Target, the ferric enterobactin transport ATP-binding protein FepC from Paenibacillus sp. UNCCL117: MALAQQTDILLLDEPTTYLDISYQIEILDLLTDLNRRRGTTIVMVLHDINLSARYADYIFALRKGKLIAQGSPDQVITSELIDTVFGLDCQVIKDPVSHSPFIIPKGRHYVNA

Starting antibody Fv, with the heavy and light chains each numbered sequentially: VH: QVQLQQPGAELVKPGASVKMSCKASGYISPLDAFTWVKQRPGQGLEWIGDILYGTGKTNYNEKFKSKATLTVDTSSSTAYMQLRSLTSEDSAVYYCARRDVIGYLGGGDYDYWGQGTSVTVSS VL: DIVLTQSPVSLAVSLGQRATISCRASESLSGSLSSRLYWYQQKPGQAPKLLIYRASNLQSGIPARFSGSGSRTDFTLTIHPVEADDVATYYCQQQRSLPFTFGGGTKLEIK

Modelled complex:
Amino acid sequence: MALAQQTDILLLDEPTTYLDISYQIEILDLLTDLNRRRGTTIVMVLHDINLSARYADYIFALRKGKLIAQGSPDQVITSELIDTVFGLDCQVIKDPVSHSPFIIPKGRHYVNA
Amino acid sequence: QVQLQQPGAELVKPGASVKMSCKASGYISPLDAFTWVKQRPGQGLEWIGDILYGTGKTNYNEKFKSKATLTVDTSSSTAYMQLRSLTSEDSAVYYCARRDVIGYLGGGDYDYWGQGTSVTVSS
Amino acid sequence: DIVLTQSPVSLAVSLGQRATISCRASESLSGSLSSRLYWYQQKPGQAPKLLIYRASNLQSGIPARFSGSGSRTDFTLTIHPVEADDVATYYCQQQRSLPFTFGGGTKLEIK
Repeated sequence: MALAQQTDILLLDEPTTYLDISYQIEILDLLTDLNRRRGTTIVMVLHDINLSARYADYIFALRKGKLIAQGSPDQVITSELIDTVFGLDCQVIKDPVSHSPFIIPKGRHYVNA
Repeated sequence: QVQLQQPGAELVKPGASVKMSCKASGYISPLDAFTWVKQRPGQGLEWIGDILYGTGKTNYNEKFKSKATLTVDTSSSTAYMQLRSLTSEDSAVYYCARRDVIGYLGGGDYDYWGQGTSVTVSS
Repeated sequence: DIVLTQSPVSLAVSLGQRATISCRASESLSGSLSSRLYWYQQKPGQAPKLLIYRASNLQSGIPARFSGSGSRTDFTLTIHPVEADDVATYYCQQQRSLPFTFGGGTKLEIK
């Protein structure tokens, strides 16, 4: 009984879905603080690719329940993988704030400059 | 173990405001929220909104956004709800509860409720 | 807004028998790993009490005779065997999308 809390793991199912962006950032920052301060391992499901790239240390990319790729954000967030997993044509740049990969979707309203 | 203390009753006049408290007697995580729920006599439950304890960030039901203001005072472990421009439609019991806003899967959700504040708006 | 429709509005059940309460959502409540549907018990003059979280998980301290099932839009609270202490109103709530909403409630009485 005594040491059930020695290794803390949190499993979160879409902890930021349907929240406005400022609220999402506050939650993700607090989760980051928990990881840094207590060493808590946090495993979460996120559907926002850019937030996942910014906040995750390691990513598992799945399509129809099948693992397609895994690794650091830099290794996983590529234009090829995003097209494969989400069917989305995109450009990947370096986020000017976090320096993590950042996707720019080319959706049907895209205008070539 | 968390207990939430709310004042039992408030009698107020139409057009006035009321500010009610919800005081926690135990530990509140920065990732917890104080949530507020309305129940009119003989009626069901309506979600008003919540406030993230660690940051004071709020979510409101749009129906209540012009009616209610949620705040927290972390130095006293107390959440507040102010209702303004009171009408007879605001006569209800108002509950506060502590809720895990992140949907934790690794254990049970905590859901501690206050016993409610009965607000009566009478002319 | 997601509308939750509970049925029946009220029911009377003999002690020791099974009570079944339905909650139907106007939209899917499925998340990636779980359904965001909650069941509460409320006795007169008391605050609601959480019974079941995320559709099927029994809250700590709640007797095993309470159970939840269902997915997507159709959910069920089952009480078996029904005891005298179970006289209350039961509410479902969704926490899938804002604003969070409650069902209209189901009153349980002993026949």

The site combines a helical face of the target, bearing Tyr23, Glu26, Ile27, Leu30 and Leu31, with a strand and loop running from Leu10 through Asp13 and Glu14 to Tyr18. The heavy chain covers the helix and the strand's leucines, while the light chain meets the acidic pair, Tyr18, and nearby Val45 and His47. All structures and outcomes here are computed, and none is measured.

The first trial makes heavy T55K, and predicted affinity decreases relative to the parent sequence, the best design so far. Thr55 in CDR-H2 rests against target Glu26. Lysine might seem a natural partner for that acid, but the variant cannot be placed reliably on the target, suggesting that compact shape matters more here than opposite charge.

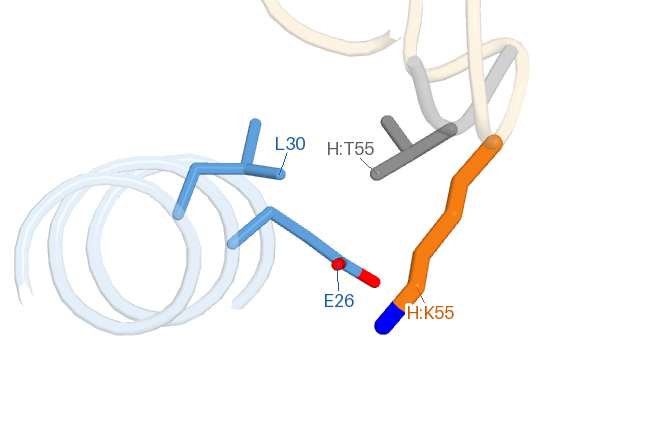
Heavy T55K overlaid on the parent pose near target Glu26 and Leu30, with the old side chain gray, the new orange and the target blue. Each close-up shows one of several predicted models, with close polar atoms joined by dashes; a bond that most other predictions lack is treated as absent in the text.

With light R36G+R96G+S97L, modelled target engagement is reduced. In the parent, light Arg36 hydrogen-bonds to the backbone of target Asp13 and Glu14, light Arg96 forms a salt bridge with Glu14, and both Arg96 and Ser97 lie against target Tyr18. Glycine cannot supply the arginines' interactions, but the variant's pose is uncertain and no substitution can be blamed individually.

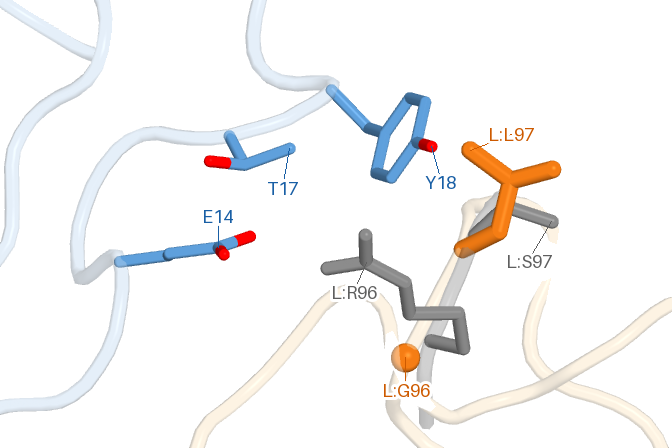
Light R96G+S97L overlaid on the parent pose near target Glu14, Thr17 and Tyr18.

Against the parent sequence, light L33K likely loses on predicted binding. Leu33 in CDR-L1 makes a backbone hydrogen bond to target Asp13 and packs against Asp13 and Val45. No dependable pose emerges with lysine, perhaps because a charged group suits the surface of Val45 poorly.

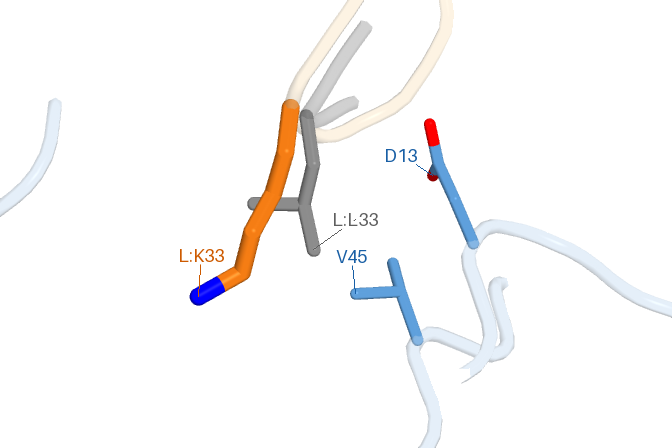
Light L33K overlaid on the parent pose near target Asp13 and Val45.

Following heavy T55K + light S32R, computed affinity decreases. Light Ser32 hydrogen-bonds to target Asp13, Glu14 and His47 and touches Val45, an arrangement that may leave little room for arginine. The variant has no well-defined pose, however, and T55K is already unfavorable alone.

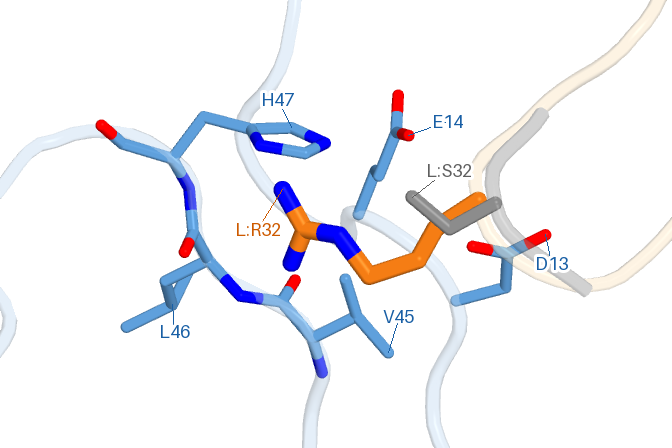
Light S32R overlaid on the parent pose near target Asp13, Glu14, Val45 and His47.

The next trial, light G31L, greatly improves predicted engagement and becomes the parent sequence. Gly31 in CDR-L1 only grazes target Asp13 and Glu14, whereas leucine packs against both. Even acidic residues offer nonpolar carbon surface, and covering it plausibly explains the gain. The improvement comes despite the loss of two contacts, heavy Ile102 with target Leu12 and the salt bridge from light Arg96 to Glu14.

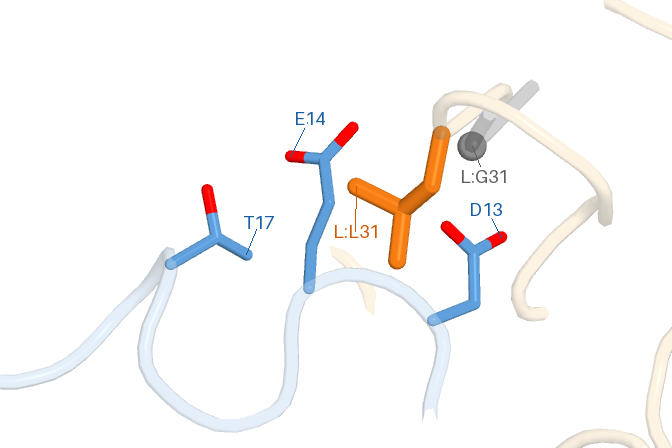
Light G31L beside target Asp13, Glu14 and Thr17.

Against this new parent, heavy L105V + light R36K+R96Y is expected to lose heavily on binding. In CDR-H3, valine still touches target Leu11 but gives up Leu105's main-chain hydrogen bond to it and the packing against Asp13. Light Lys36 lacks the arginine's bond to the Asp13 backbone, light position 96 stays peripheral, and light Ser32 stops packing against Glu14. Together these losses probably loosen the hold on the target strand.

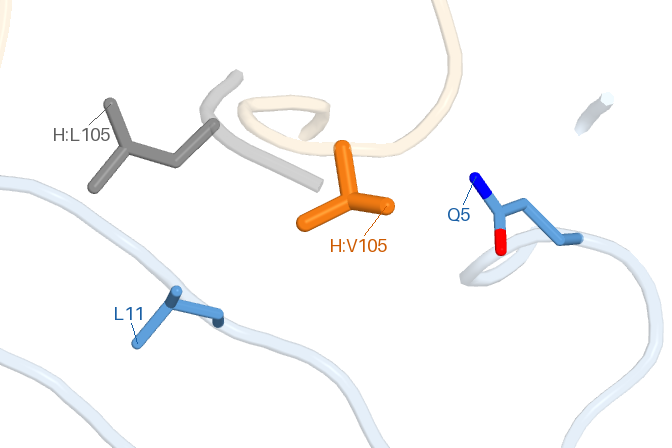
Heavy L105V near target Gln5 and Leu11, with the parent overlaid on the new pose.

Predicted affinity decreases after light F100A. Phe100 in CDR-L3 lies against target Tyr18, while alanine makes no lasting contact. This single substitution suggests that the aromatic packing contributes.

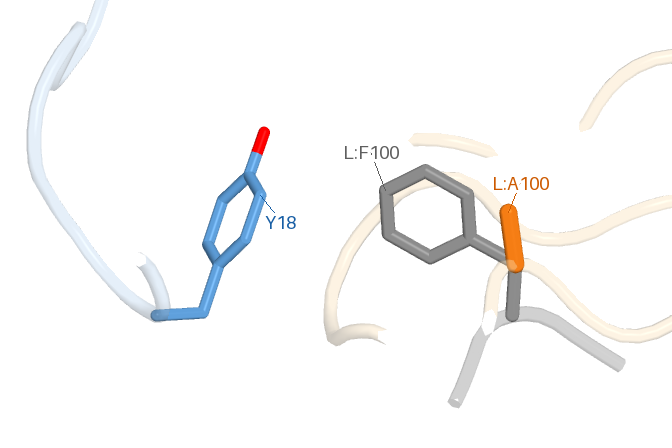
Light F100A beside target Tyr18.

With heavy I51L, modelled engagement is comparable to that of the parent, which is retained. Neither side chain at this CDR-H2 position contacts the target consistently. Heavy Ile102 regains its contact with target Leu12, without evident benefit.

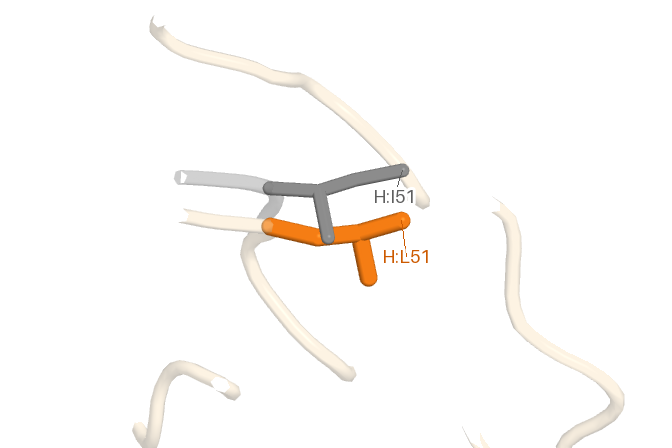
Heavy I51L, with no target residue close enough to be drawn.

Heavy D50I+G103N + light S32K likely loses by a wide margin on predicted binding. Heavy Asp50 only brushes target Tyr23, as heavy Gly103 does Leu11 and Leu12, whereas light Ser32 holds a hydrogen-bond network. Disruption of that network is a plausible cause, but the variant finds no convincing pose and the heavy substitutions could also alter loop shape.

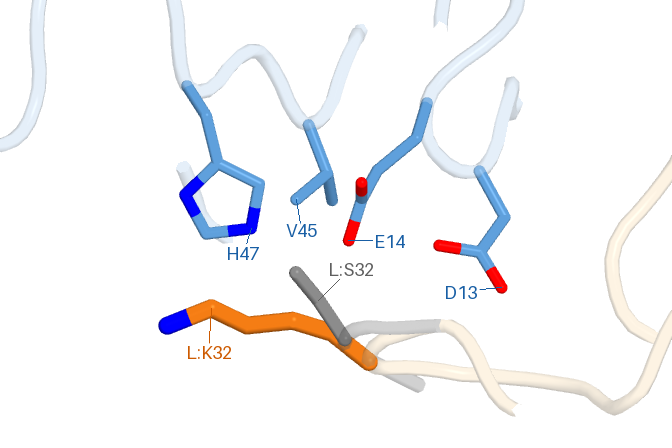
Light S32K beside target Asp13, Glu14, Val45 and His47.

Following heavy Y104E + light L98Y, computed affinity increases, and both substitutions are carried forward. Heavy Tyr104 only skims the target in the parent, while glutamate packs against target Leu10. In CDR-L3, Leu98 touches target Tyr18, and the larger tyrosine reaches Leu19 and Tyr23 instead. Heavy Ile102 also gains contact with target Leu12 and Leu31. Broader packing seems responsible, although the shares of the two substitutions cannot be separated.

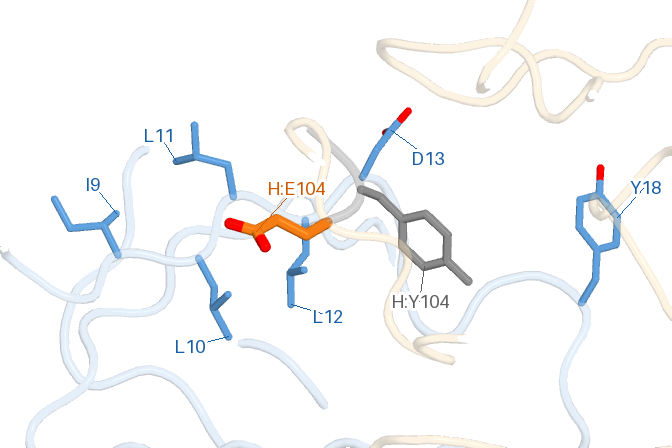
Heavy Y104E beside target Ile9 through Asp13 and Tyr18.

Heavy N59M+I102V + light S32T improves predicted engagement and becomes the parent sequence. Heavy Met59 keeps the asparagine's contact with target Tyr23, offering a less polar partner for the ring. Heavy Val102 retains target Leu12 and Leu31 and adds Pro15. Light Thr32 preserves the serine's hydrogen bonds while its packing shifts from target Glu14 to Val45. The set appears to refine the existing fit, with no single substitution shown to be decisive.

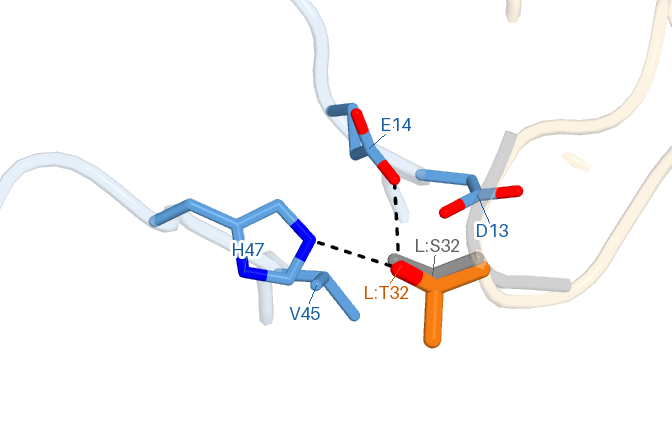
Light S32T beside target Asp13, Glu14, Val45 and His47.

Against that parent, light T32H+L33R is expected to bind far more weakly. It replaces both the small hydroxyl residue bonded to target Glu14 and His47 and the leucine covering Asp13 and Val45. No reliable pose results, consistent with a surface that accommodates bulky polar groups poorly.

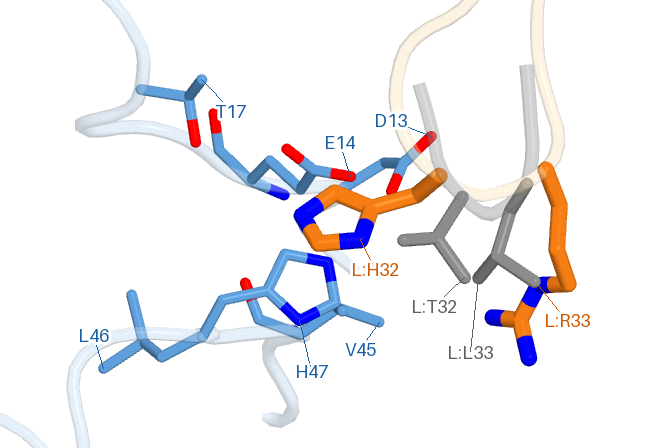
Light T32H+L33R overlaid on the parent pose near target Asp13, Glu14, Val45 and His47.

Predicted affinity decreases sharply with heavy V102K. Valine nestles among target Leu12, Pro15 and Leu31, but lysine lies against Leu10 instead, presumably because burying its charge is costly. Heavy Val101 loses target Ile27, heavy Glu104 loses Leu10, and heavy Lys57 loses its salt bridge to Asp20. New contacts elsewhere, with target Leu34, Ile27 and Tyr18, do not compensate.

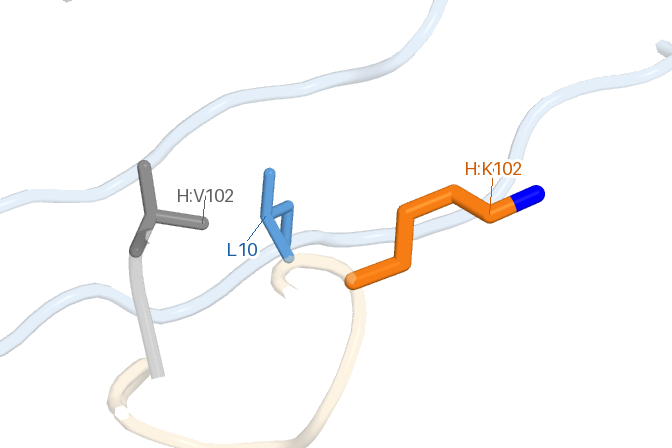
Heavy V102K near target Leu10, with the parent overlaid on the new pose.

With heavy V102L+L105V + light L33Q, modelled engagement is greatly reduced. The substitutions disturb residues that cover the target's nonpolar patch around Leu12, pair with its strand at Leu11, and rest on Val45, respectively. The variant's placement is too uncertain to identify a cause, although L105V also belongs to an earlier unfavorable combination.

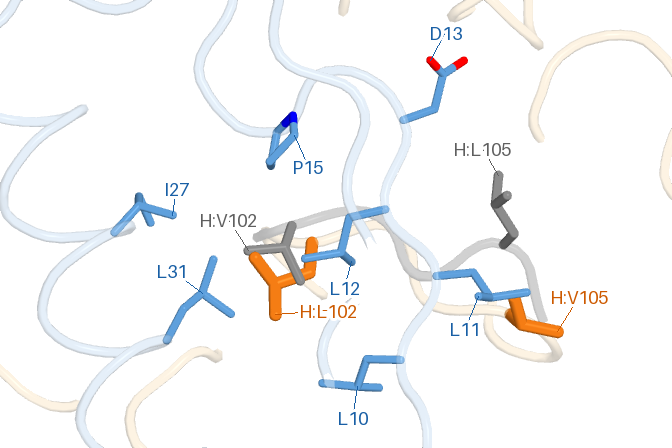
Heavy V102L+L105V beside target Leu10 through Asp13, Pro15, Ile27 and Leu31.

The best design overall carries heavy N59M+I102V+Y104E and light G31L+S32T+L98Y. It is predicted to bind far better than the starting antibody, and its interface is modelled with moderate confidence.

Final sequence: VH: QVQLQQPGAELVKPGASVKMSCKASGYISPLDAFTWVKQRPGQGLEWIGDILYGTGKTMYNEKFKSKATLTVDTSSSTAYMQLRSLTSEDSAVYYCARRDVVGELGGGDYDYWGQGTSVTVSS VL: DIVLTQSPVSLAVSLGQRATISCRASESLSLTLSSRLYWYQQKPGQAPKLLIYRASNLQSGIPARFSGSGSRTDFTLTIHPVEADDVATYYCQQQRSYPFTFGGGTKLEIK

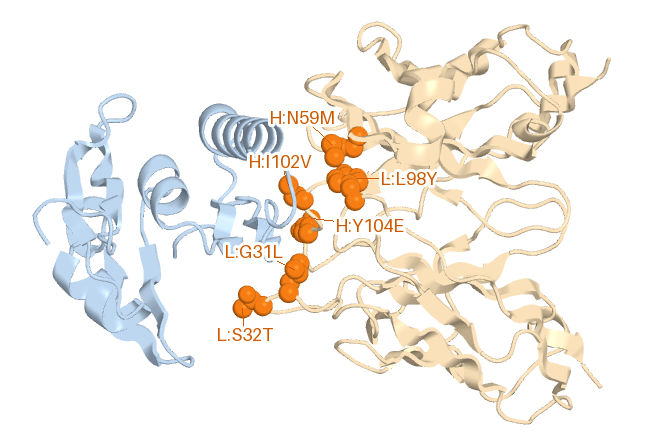
The final complex, with the target pale blue, the binder pale orange and side chains that differ from the start as orange spheres.

Against this target, the predictions favor close packing supported by hydrogen bonds along the strand. Around target Asp13, Glu14 and Val45, they favor leucine at light 31, the clearest single gain, followed by a small hydroxyl residue at 32 and leucine at 33, with light Ser34 and Arg36 bonding to Asp13. In the heavy chain, they favor valine or isoleucine at 102 for the nonpolar patch and retention of Leu105 along target Leu11. Heavy Leu31, Leu52, Thr55 and Val101 cover the helix, with heavy Lys57 paired to target Asp20. An aromatic ring is preferred to alanine at light 100, while light Tyr98 and heavy Met59 and Glu104 are supported only in combination.

The predictions disfavor stripping away contacting side chains or adding positive charge merely because acids lie nearby. Lysine alone lowers expected binding at heavy 55, heavy 102 and light 33, as does every tested combination that puts a bulky residue at light 32.